Scientist: The target is cytochrome b5 from Polyporales, possibly just one domain of it: MSKKWSLQQVAQHNTASSCWIIIENKVYDVTEFLPIHPGGVRLLLNFAGRDATAAFKPFHSSRALTDSLPPEKCLGEVDYVSAKALKKSRKSPRLRKLKDVPVTNVTPPSDDV

The starting binder is an antibody Fv, with each chain numbered sequentially: VH: QVQLVQSGAEVKKPGSSVKVSCKASGYSLTRYSMHWVRQAPGQGLEWIGYIFPRYGNTEYNQKFKDKATITADESTNTAYMELSSLRSEDTAVYYCARLTAPGFYWGQGTLVTVSS VL: DIQMTQSPSTLSASVGDRVTITCSASSSLVFAHWYQQKPGKAPKLLIYTTSKLASGVPARFSGSGSGTEFTLTISSLQPDDFATYYCHQQDSLPYTFGQGTKVEVK

Computed backbone of the complex, before any changes:
Amino acid sequence: MSKKWSLQQVAQHNTASSCWIIIENKVYDVTEFLPIHPGGVRLLLNFAGRDATAAFKPFHSSRALTDSLPPEKCLGEVDYVSAKALKKSRKSPRLRKLKDVPVTNVTPPSDDV
Amino acid sequence: QVQLVQSGAEVKKPGSSVKVSCKASGYSLTRYSMHWVRQAPGQGLEWIGYIFPRYGNTEYNQKFKDKATITADESTNTAYMELSSLRSEDTAVYYCARLTAPGFYWGQGTLVTVSS
Amino acid sequence: DIQMTQSPSTLSASVGDRVTITCSASSSLVFAHWYQQKPGKAPKLLIYTTSKLASGVPARFSGSGSGTEFTLTISSLQPDDFATYYCHQQDSLPYTFGQGTKVEVK
Repeated sequence: MSKKWSLQQVAQHNTASSCWIIIENKVYDVTEFLPIHPGGVRLLLNFAGRDATAAFKPFHSSRALTDSLPPEKCLGEVDYVSAKALKKSRKSPRLRKLKDVPVTNVTPPSDDV
Repeated sequence: QVQLVQSGAEVKKPGSSVKVSCKASGYSLTRYSMHWVRQAPGQGLEWIGYIFPRYGNTEYNQKFKDKATITADESTNTAYMELSSLRSEDTAVYYCARLTAPGFYWGQGTLVTVSS
Repeated sequence: DIQMTQSPSTLSASVGDRVTITCSASSSLVFAHWYQQKPGKAPKLLIYTTSKLASGVPARFSGSGSGTEFTLTISSLQPDDFATYYCHQQDSLPYTFGQGTKVEVK
């Protein structure tokens, strides 16, 4: 049974003292791996709290990292359903809008919609 | 018990090459990056580069990219570093080192002496 | 390249002295590490991730610092501690070491 994590939950772990990254929809605690990452701490820390799949997408890079972690450092999977619902809620005032109400001096009409 | 045992001391002439071996025991070479560091007589430590043996990817200090070639053989659990076009300035002790948490675990070192 | 500059280069001390070695990095580091080396031997890890003692390292060793300035301290020097000490960074390639600090008998 894998635990699911929202993007907001993962984003809380964005420092050298608590560093989580997402690779291929799985959440990894890489905090203790930071100092031994062969490409250096900075390359890995740049993705703290974020999705690193694109940067590690070449199968060698992502598999080298995940193969180097103990199994318990895989914390579960990302819950994209909640993230998608949250993005939809934020977008409905502004983006795909046939029904936006313009406001003076601000961004183009947002709908929400 | 983890051990890194390097090949013995070498005396070489300028212009020749040398291949230093680093045999790992007590763990699989493929689980950790293997690094090489040199120390010229009476001087400090210089990082040369690494290999991650499972995938064969390497990175080199720019200073050594035309000097050193790092390889690994999974079947013998052994990493190698070849130094080409040797010069007297390449005289040094060469260490292999496994990068782990918490840090480097070092082999015993291999003295390479380049003299005419 | 991140340059690591240690001070002092050589330090004369007696058993029982408090010894402090500093390391200055040319760029801010997340972590600095410290190694001890005795003649004819490979380096030995003392301190990792700035302040954590490696296994089997006596409590008289400590590390501290942040940003560009890092310190190794030996609270009461012992005969076994006469050696050369190196700070080290693994934040960015190429990895680099300080030039070393030799701690020798006064």

Where do they meet?

Colleague: Mainly at the target's loop from Pro35 to Gly40 and the helical Val41 and Arg42 just beyond. Heavy CDR2 also reaches a helical patch around His60, Arg63, Ala64 and Asp67. All structures and outcomes here are computed predictions, with nothing measured in an assay.

Scientist: Heavy Arg31, in CDR1, only grazes the target's Ser68. Is R31I predicted to compromise recognition?

Colleague: No, recognition looks unaffected. Ile31 makes no lasting contact, so the position probably contributes little. The starting design remains the parent sequence.

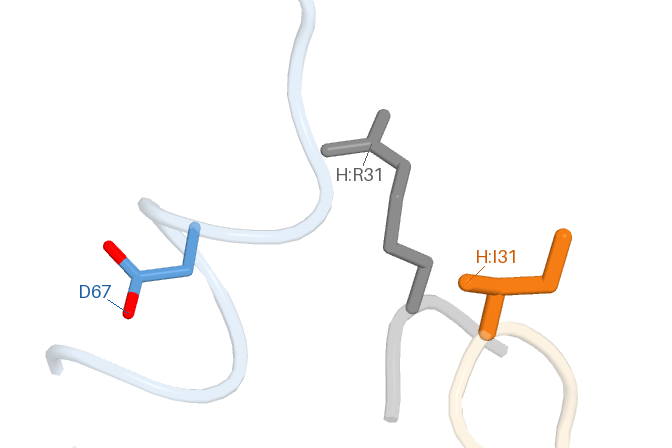
Heavy R31I near target Asp67, with the old side chain gray, the new one orange and target residues blue. Each close-up shows one of several predicted models, with close polar atoms joined by dashes; the discussion ignores those that don't recur across predictions.

Scientist: Light Gln90, in CDR3, hydrogen-bonds to the target's Pro35 backbone and pairs backbone to backbone with Val41. Is the Q90N variant expected to bind less well than the parent sequence?

Colleague: No, better, and it becomes the parent sequence. Asn90 keeps both bonds while the pose shifts, bringing heavy His35 against target Pro38 and light Asp91 against target Arg42. The shorter amide may allow a closer fit in this setting.

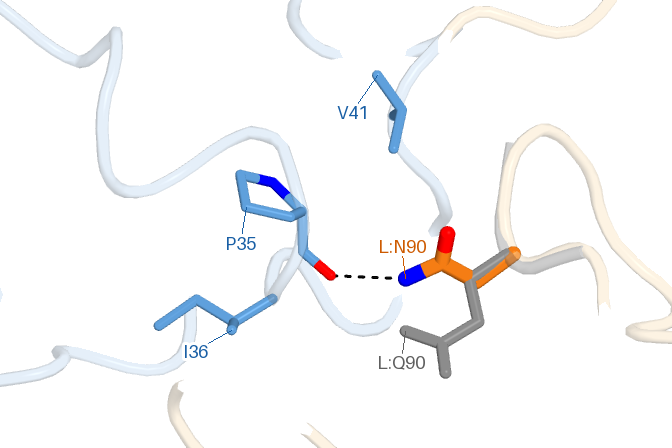
Light Q90N with target Pro35, Ile36 and Val41, the old binder superposed on the new pose.

Scientist: Heavy Ser33 rests on target Pro38, heavy Arg54 forms a salt bridge with Asp67, and heavy Arg98 has no stable target contact. Do the predictions favour S33Y+R54G+R98G or disfavour it?

Colleague: They strongly disfavour it, and no reliable pose emerges. Tyrosine might crowd Pro38, and the glycines could loosen their loops, but the effects can't be separated.

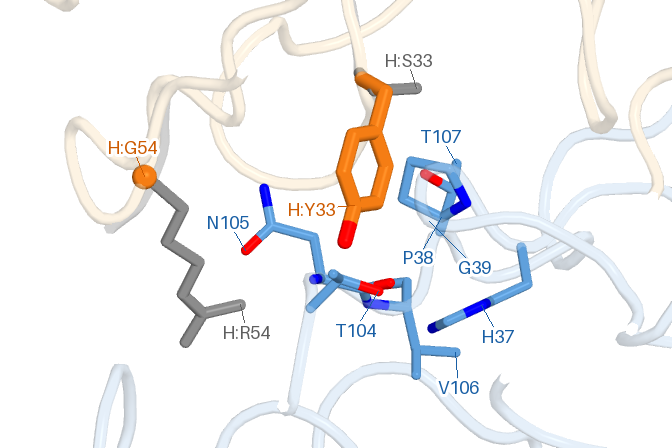
Heavy S33Y+R54G superposed on the earlier pose, with target His37 to Gly39 and Thr104 to Thr107.

Scientist: Heavy Leu99, in CDR3, lies against target Ile36. What does L99Q do to predicted binding?

Colleague: Nothing notable. Gln99 still meets Ile36, although the pose moves and heavy His35 leaves Pro38. Glutamine's methylenes can probably stand in for leucine. The parent sequence keeps Leu99.

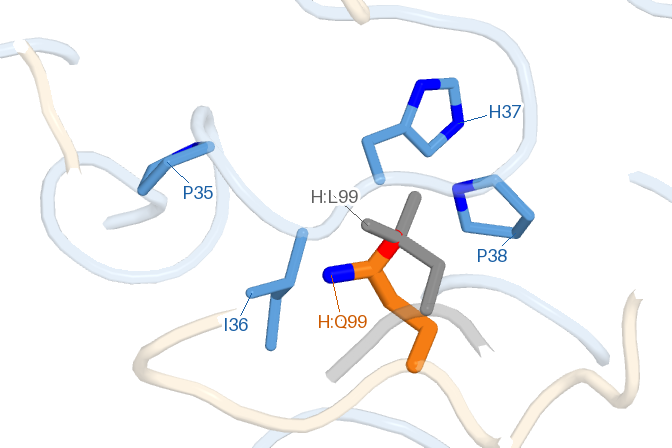
Heavy L99Q beside target Pro35 to Pro38.

Scientist: Heavy Tyr50 sits against target Pro38, and light Leu93 against Gly39. Quick check on heavy Y50R + light L93V: predicted gain, loss or wash?

Colleague: Loss. Arg50 still touches Pro38 and adds a hydrogen bond to its backbone, but Val93 hardly reaches Gly39, and heavy His35 slips off Pro38. The new bond may not repay the thinner packing around this turn.

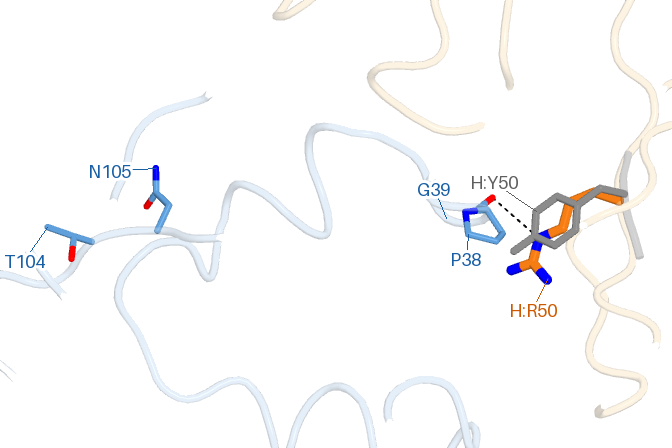
Heavy Y50R with target Pro38, Gly39, Thr104 and Asn105.

Scientist: In heavy CDR2, Tyr50 covers target Pro38, Arg54 pairs with Asp67, and Tyr55 contacts His60 and Ala64. Does Y50D+R54S+Y55F weaken modelled binding?

Colleague: Yes. Ser54 hydrogen-bonds to Asp67, Phe55 adds target Phe59, and the shifted pose brings heavy Arg31 to the Asp67 backbone and heavy Phe52 to Pro38. But Asp50 scarcely touches Pro38, and heavy His35 loses it. Swapping a ring for a charge beside proline is a plausible cost, though it isn't isolated.

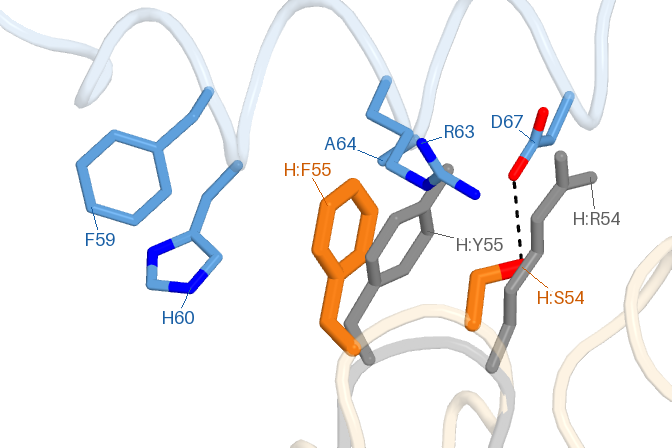
Heavy Y55F+R54S with target Phe59, His60, Arg63, Ala64 and Asp67.

Scientist: Heavy Arg31 now has no steady partner, heavy Leu99 meets target Ile36, and light Leu29 brushes Arg42. Does heavy R31E+L99P + light L29E compromise predicted recognition?

Colleague: Yes, severely. There's no trustworthy pose to read contacts from. Proline might distort heavy CDR3, or glutamate might unsettle light CDR1.

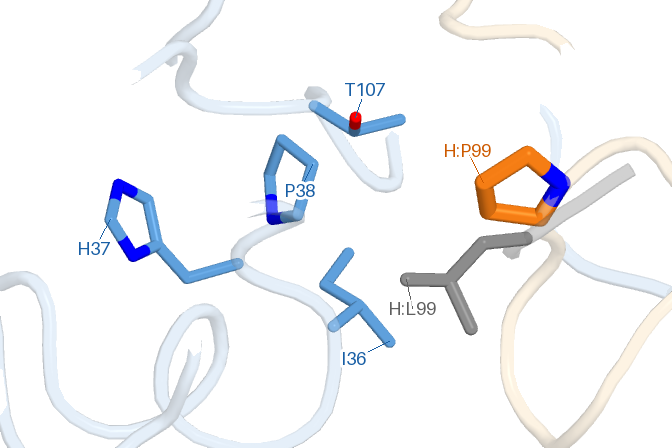
Heavy L99P superposed on the earlier pose, with target Ile36, His37, Pro38 and Thr107.

Scientist: Heavy Leu99 contacts target Ile36, while light Asn90 bonds to the Pro35 and Val41 backbones. Is heavy L99V + light N90A expected to bind less well than the parent sequence?

Colleague: Yes, less well. Val99 loses Ile36, Ala90 keeps only the backbone pairing with Val41, and heavy His35 comes off Pro38. Both side chains may be too short, and alanine has no amide to offer Pro35.

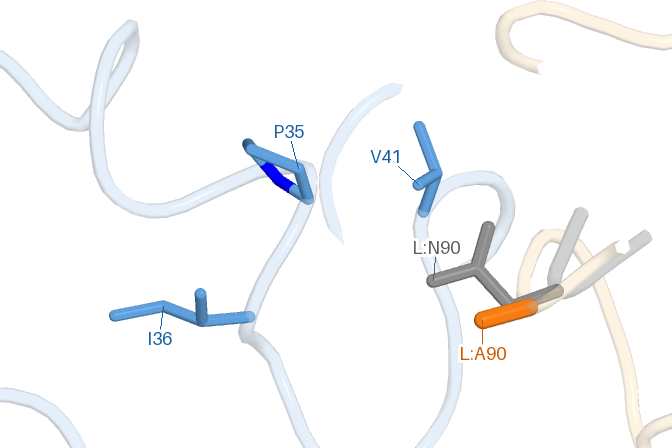
Light N90A with target Pro35, Ile36 and Val41.

Scientist: Light Asp91 bonds backbone to backbone with target Val41 and Arg42, and also packs against Arg42 and forms a salt bridge with it. Does D91F favour or disfavour predicted binding?

Colleague: Neither, it seems, so it isn't kept. Phe91 preserves the backbone bonds and lies against both residues. Light Val30 gains target Ala16, while light Ser28 loses its backbone bond to Arg42. Nonpolar packing apparently makes up for the salt bridge.

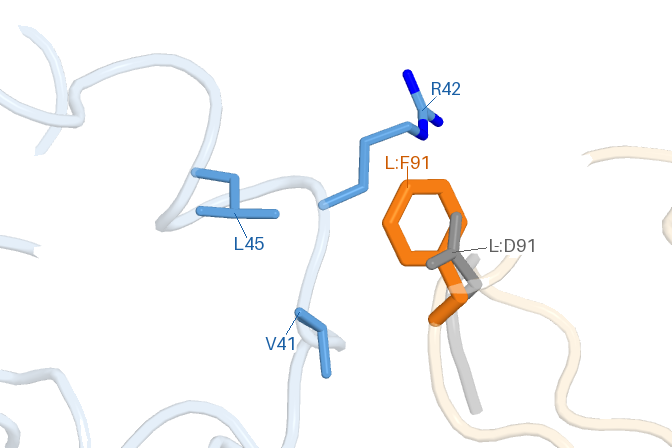
Light D91F with target Val41, Arg42 and Leu45.

Scientist: So light Asp91 still pairs with target Arg42, light Phe31 covers Pro35 and Val41, and heavy Leu99 touches Ile36. What does heavy L99Q + light F31W+D91Y do to modelled binding?

Colleague: It strengthens it, and all three enter the parent sequence. Gln99 keeps Ile36, and Trp31 extends its contacts to Ala16 and Leu34. Tyr91 retains the backbone bonds and covers Val41 and Arg42, though light Ser28 lets go of Arg42. Since L99Q and the similar D91F are each neutral alone, the broader tryptophan ring is a tempting explanation, but it's never tried by itself.

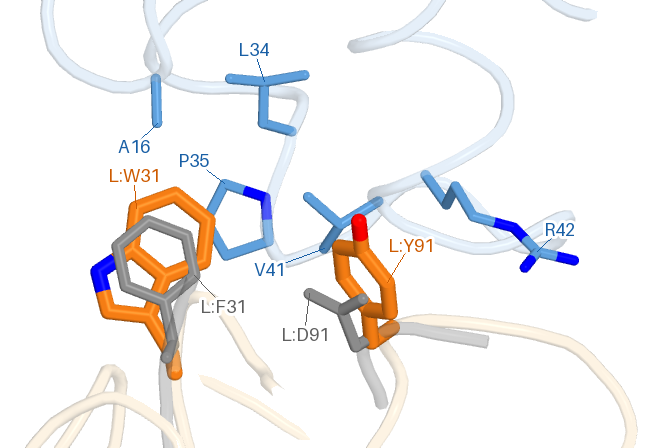
Light D91Y+F31W with target Ala16, Leu34, Pro35, Val41 and Arg42.

Scientist: Heavy Phe52, in CDR2, leans on target Ala64. Is F52I a predicted gain, loss or wash?

Colleague: A wash. Ile52 has no persistent contact, suggesting that this bit of packing is dispensable. Phe52 stays.

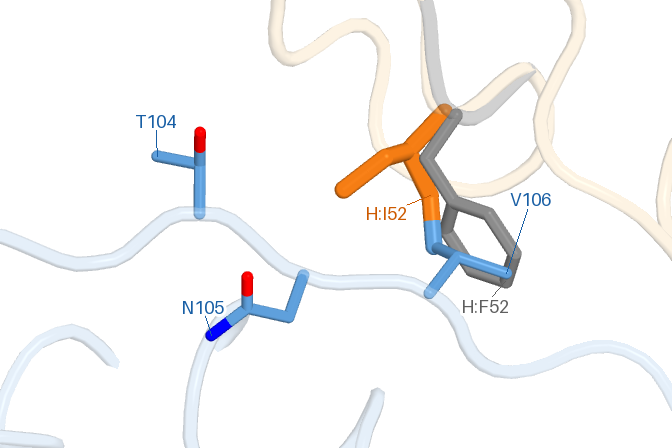
Heavy F52I with target Thr104 to Val106, the old binder superposed on the new pose.

Scientist: Heavy Tyr55 lies on target Arg63 and Ala64 and hydrogen-bonds to Asp67. Light Ser92 skims Arg42, and light Tyr95 rests on Gly40 and bonds to the His37, Pro38 and Gly40 backbones. Is heavy Y55V + light S92W+Y95V expected to weaken binding?

Colleague: Yes. Trp92 gains packing on Arg42, but Val55 keeps only Ala64 and Val95 loses steady contact altogether. The valines probably leave gaps where the rings were.

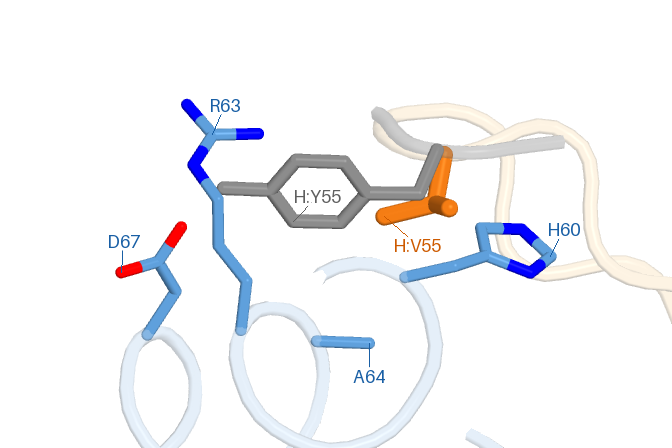
Heavy Y55V with target His60, Arg63, Ala64 and Asp67.

Scientist: In this parent sequence, heavy Arg54 only just reaches target Asp67. Does R54K compromise modelled recognition?

Colleague: No, it's about the same, and Arg54 stays. Lys54 does form a salt bridge with Asp67, but competition from water may leave such a pair worth little.

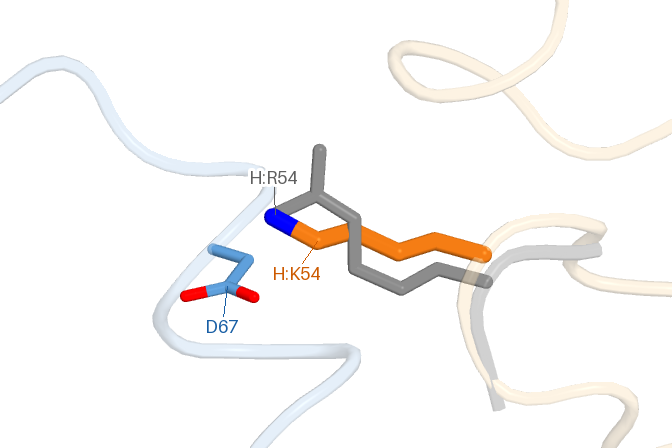
Heavy R54K beside target Asp67.

Scientist: Heavy Tyr55 contacts target Arg63, Ala64 and Asp67. Light Tyr91 holds Val41 and Arg42, which light Ser92 grazes. Is heavy Y55F + light Y91L+S92T predicted to bind less well than the parent sequence?

Colleague: Yes, far less well, with no dependable pose. The edits remove a hydroxyl at heavy 55 and a ring at light 91, and add branching at light 92. Any of these could contribute.

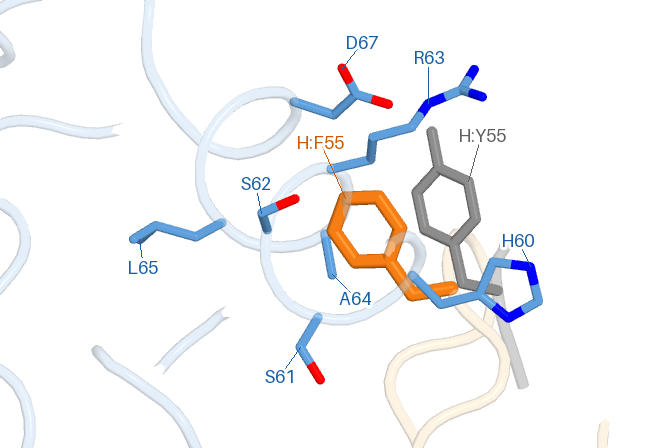
Heavy Y55F superposed on the earlier pose, with target His60 to Leu65 and Asp67.

Scientist: In light CDR3, Leu93 touches target Gly39, and Tyr95 sits on Gly40 while bonding to the His37, Pro38 and Gly40 backbones. Does L93H+Y95F favour or disfavour computed binding?

Colleague: It favours it, and both join the parent sequence. His93 keeps Gly39 and hydrogen-bonds to the Pro38 backbone. Phe95 gives up the hydroxyl's bonds but spreads over Pro38, Gly39 and Gly40. Glycines leave backbone exposed, which may suit a flat ring with a hydrogen-bonding neighbour, though neither edit can take the credit alone.

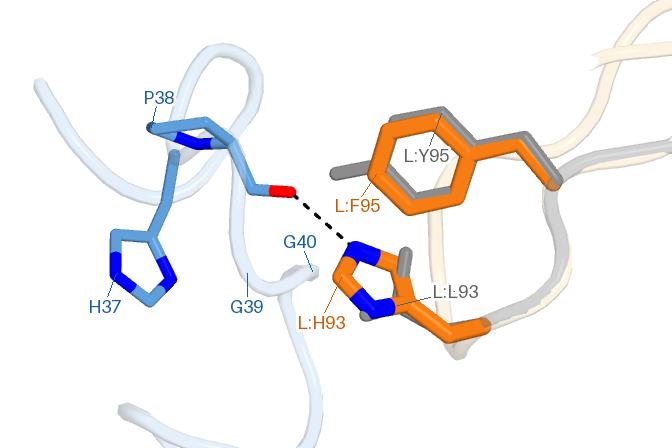
Light Y95F+L93H with target His37 to Gly40.

Scientist: Light Tyr91 meets target Val41 and Arg42 through both backbone bonds and ring packing. What does Y91G do to predicted binding?

Colleague: It weakens it greatly. Gly91 keeps the backbone bonds, but the packing disappears and the pose shifts. Those bonds seem insufficient without a side chain, and glycine may also make the loop floppier.

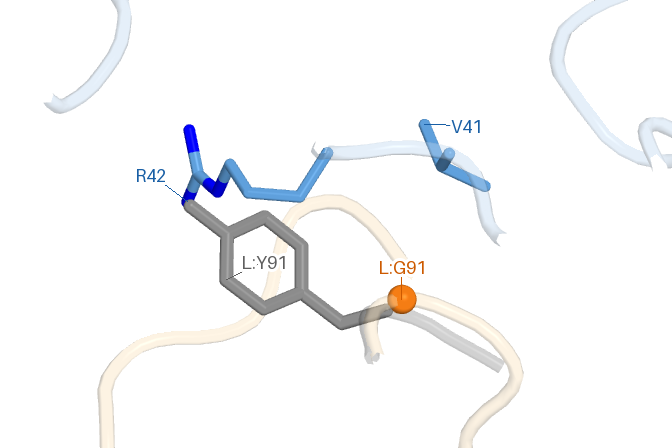
Light Y91G with target Val41 and Arg42, the old binder superposed on the new pose.

Scientist: Light Tyr91 covers target Val41 and Arg42, and light Phe95 spans Pro38 to Gly40. Is Y91D+F95W a predicted gain, loss or wash?

Colleague: Loss. Asp91 restores the Arg42 salt bridge, and light Ser28 bonds to Arg42 again, but position 91 no longer packs on Val41. Trp95 misses Gly39, heavy His35 leaves Pro38, and heavy Tyr55 leaves His60. The regained charge pair may not offset a poorer fit.

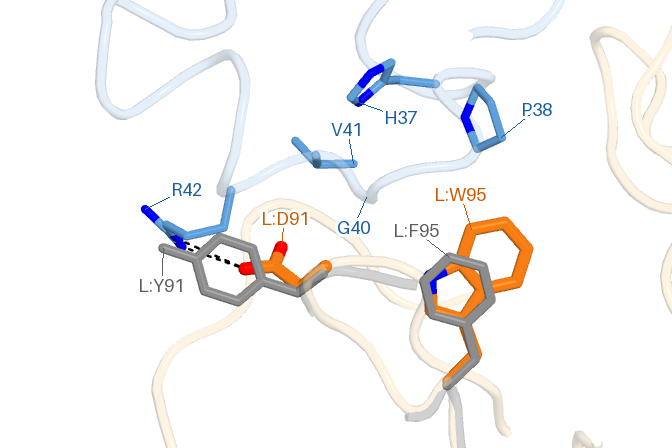
Light Y91D+F95W with target His37, Pro38 and Gly40 to Arg42, the old binder superposed on the new pose.

Scientist: Light Asn90 still bonds to the target's Pro35 and Val41 backbones. Does N90Q weaken modelled binding?

Colleague: No, it looks unaffected, and Asn90 stays. Gln90 keeps the Val41 pairing but loses the Pro35 bond. Asparagine's earlier advantage seems to depend on its surroundings, and the contacts don't explain why.

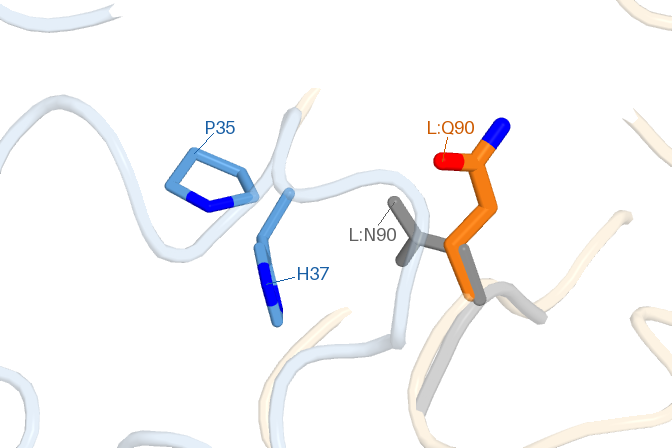
Light N90Q with target Pro35 and His37, the old binder superposed on the new pose.

Scientist: Which design comes out best overall?

Colleague: Heavy L99Q + light F31W+Q90N+D91Y+L93H+Y95F, which has a confidently modelled interface and is predicted to bind far better than the start: VH: QVQLVQSGAEVKKPGSSVKVSCKASGYSLTRYSMHWVRQAPGQGLEWIGYIFPRYGNTEYNQKFKDKATITADESTNTAYMELSSLRSEDTAVYYCARQTAPGFYWGQGTLVTVSS VL: DIQMTQSPSTLSASVGDRVTITCSASSSLVWAHWYQQKPGKAPKLLIYTTSKLASGVPARFSGSGSGTEFTLTISSLQPDDFATYYCHQNYSHPFTFGQGTKVEVK

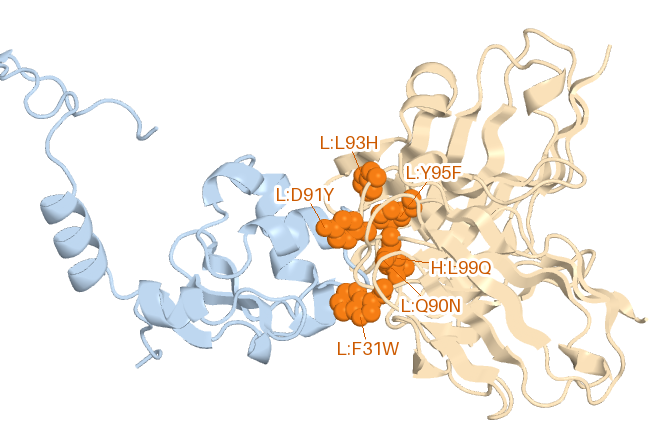
The final complex, with the target pale blue, the binder pale orange and side chains that differ from the start as orange spheres.

Scientist: What does this target want from a binder?

Colleague: The predictions favour close packing along its stretch from Pro35 to Arg42. That means an aromatic at light 91 over Val41 and Arg42, tryptophan at light 31 reaching Ala16 and Leu34, and histidine at light 93 together with phenylalanine at light 95 on the glycine turn. Light 90 suits an amide, and heavy 99 takes leucine or glutamine against Ile36. The favoured designs also keep heavy Ser33, His35 and Tyr50 around Pro38, and heavy Tyr55 on the helical patch, while heavy 31, 52 and 54 tolerate the single edits tried.

The clearest thing to avoid is glycine at light 91. Designs that shrink heavy 50, heavy 55 or light 95 to a small side chain, or put proline at heavy 99, also fare worse in the predictions, though always alongside other edits. An added salt bridge or hydrogen bond is no guarantee of a predicted gain, especially when it costs packing.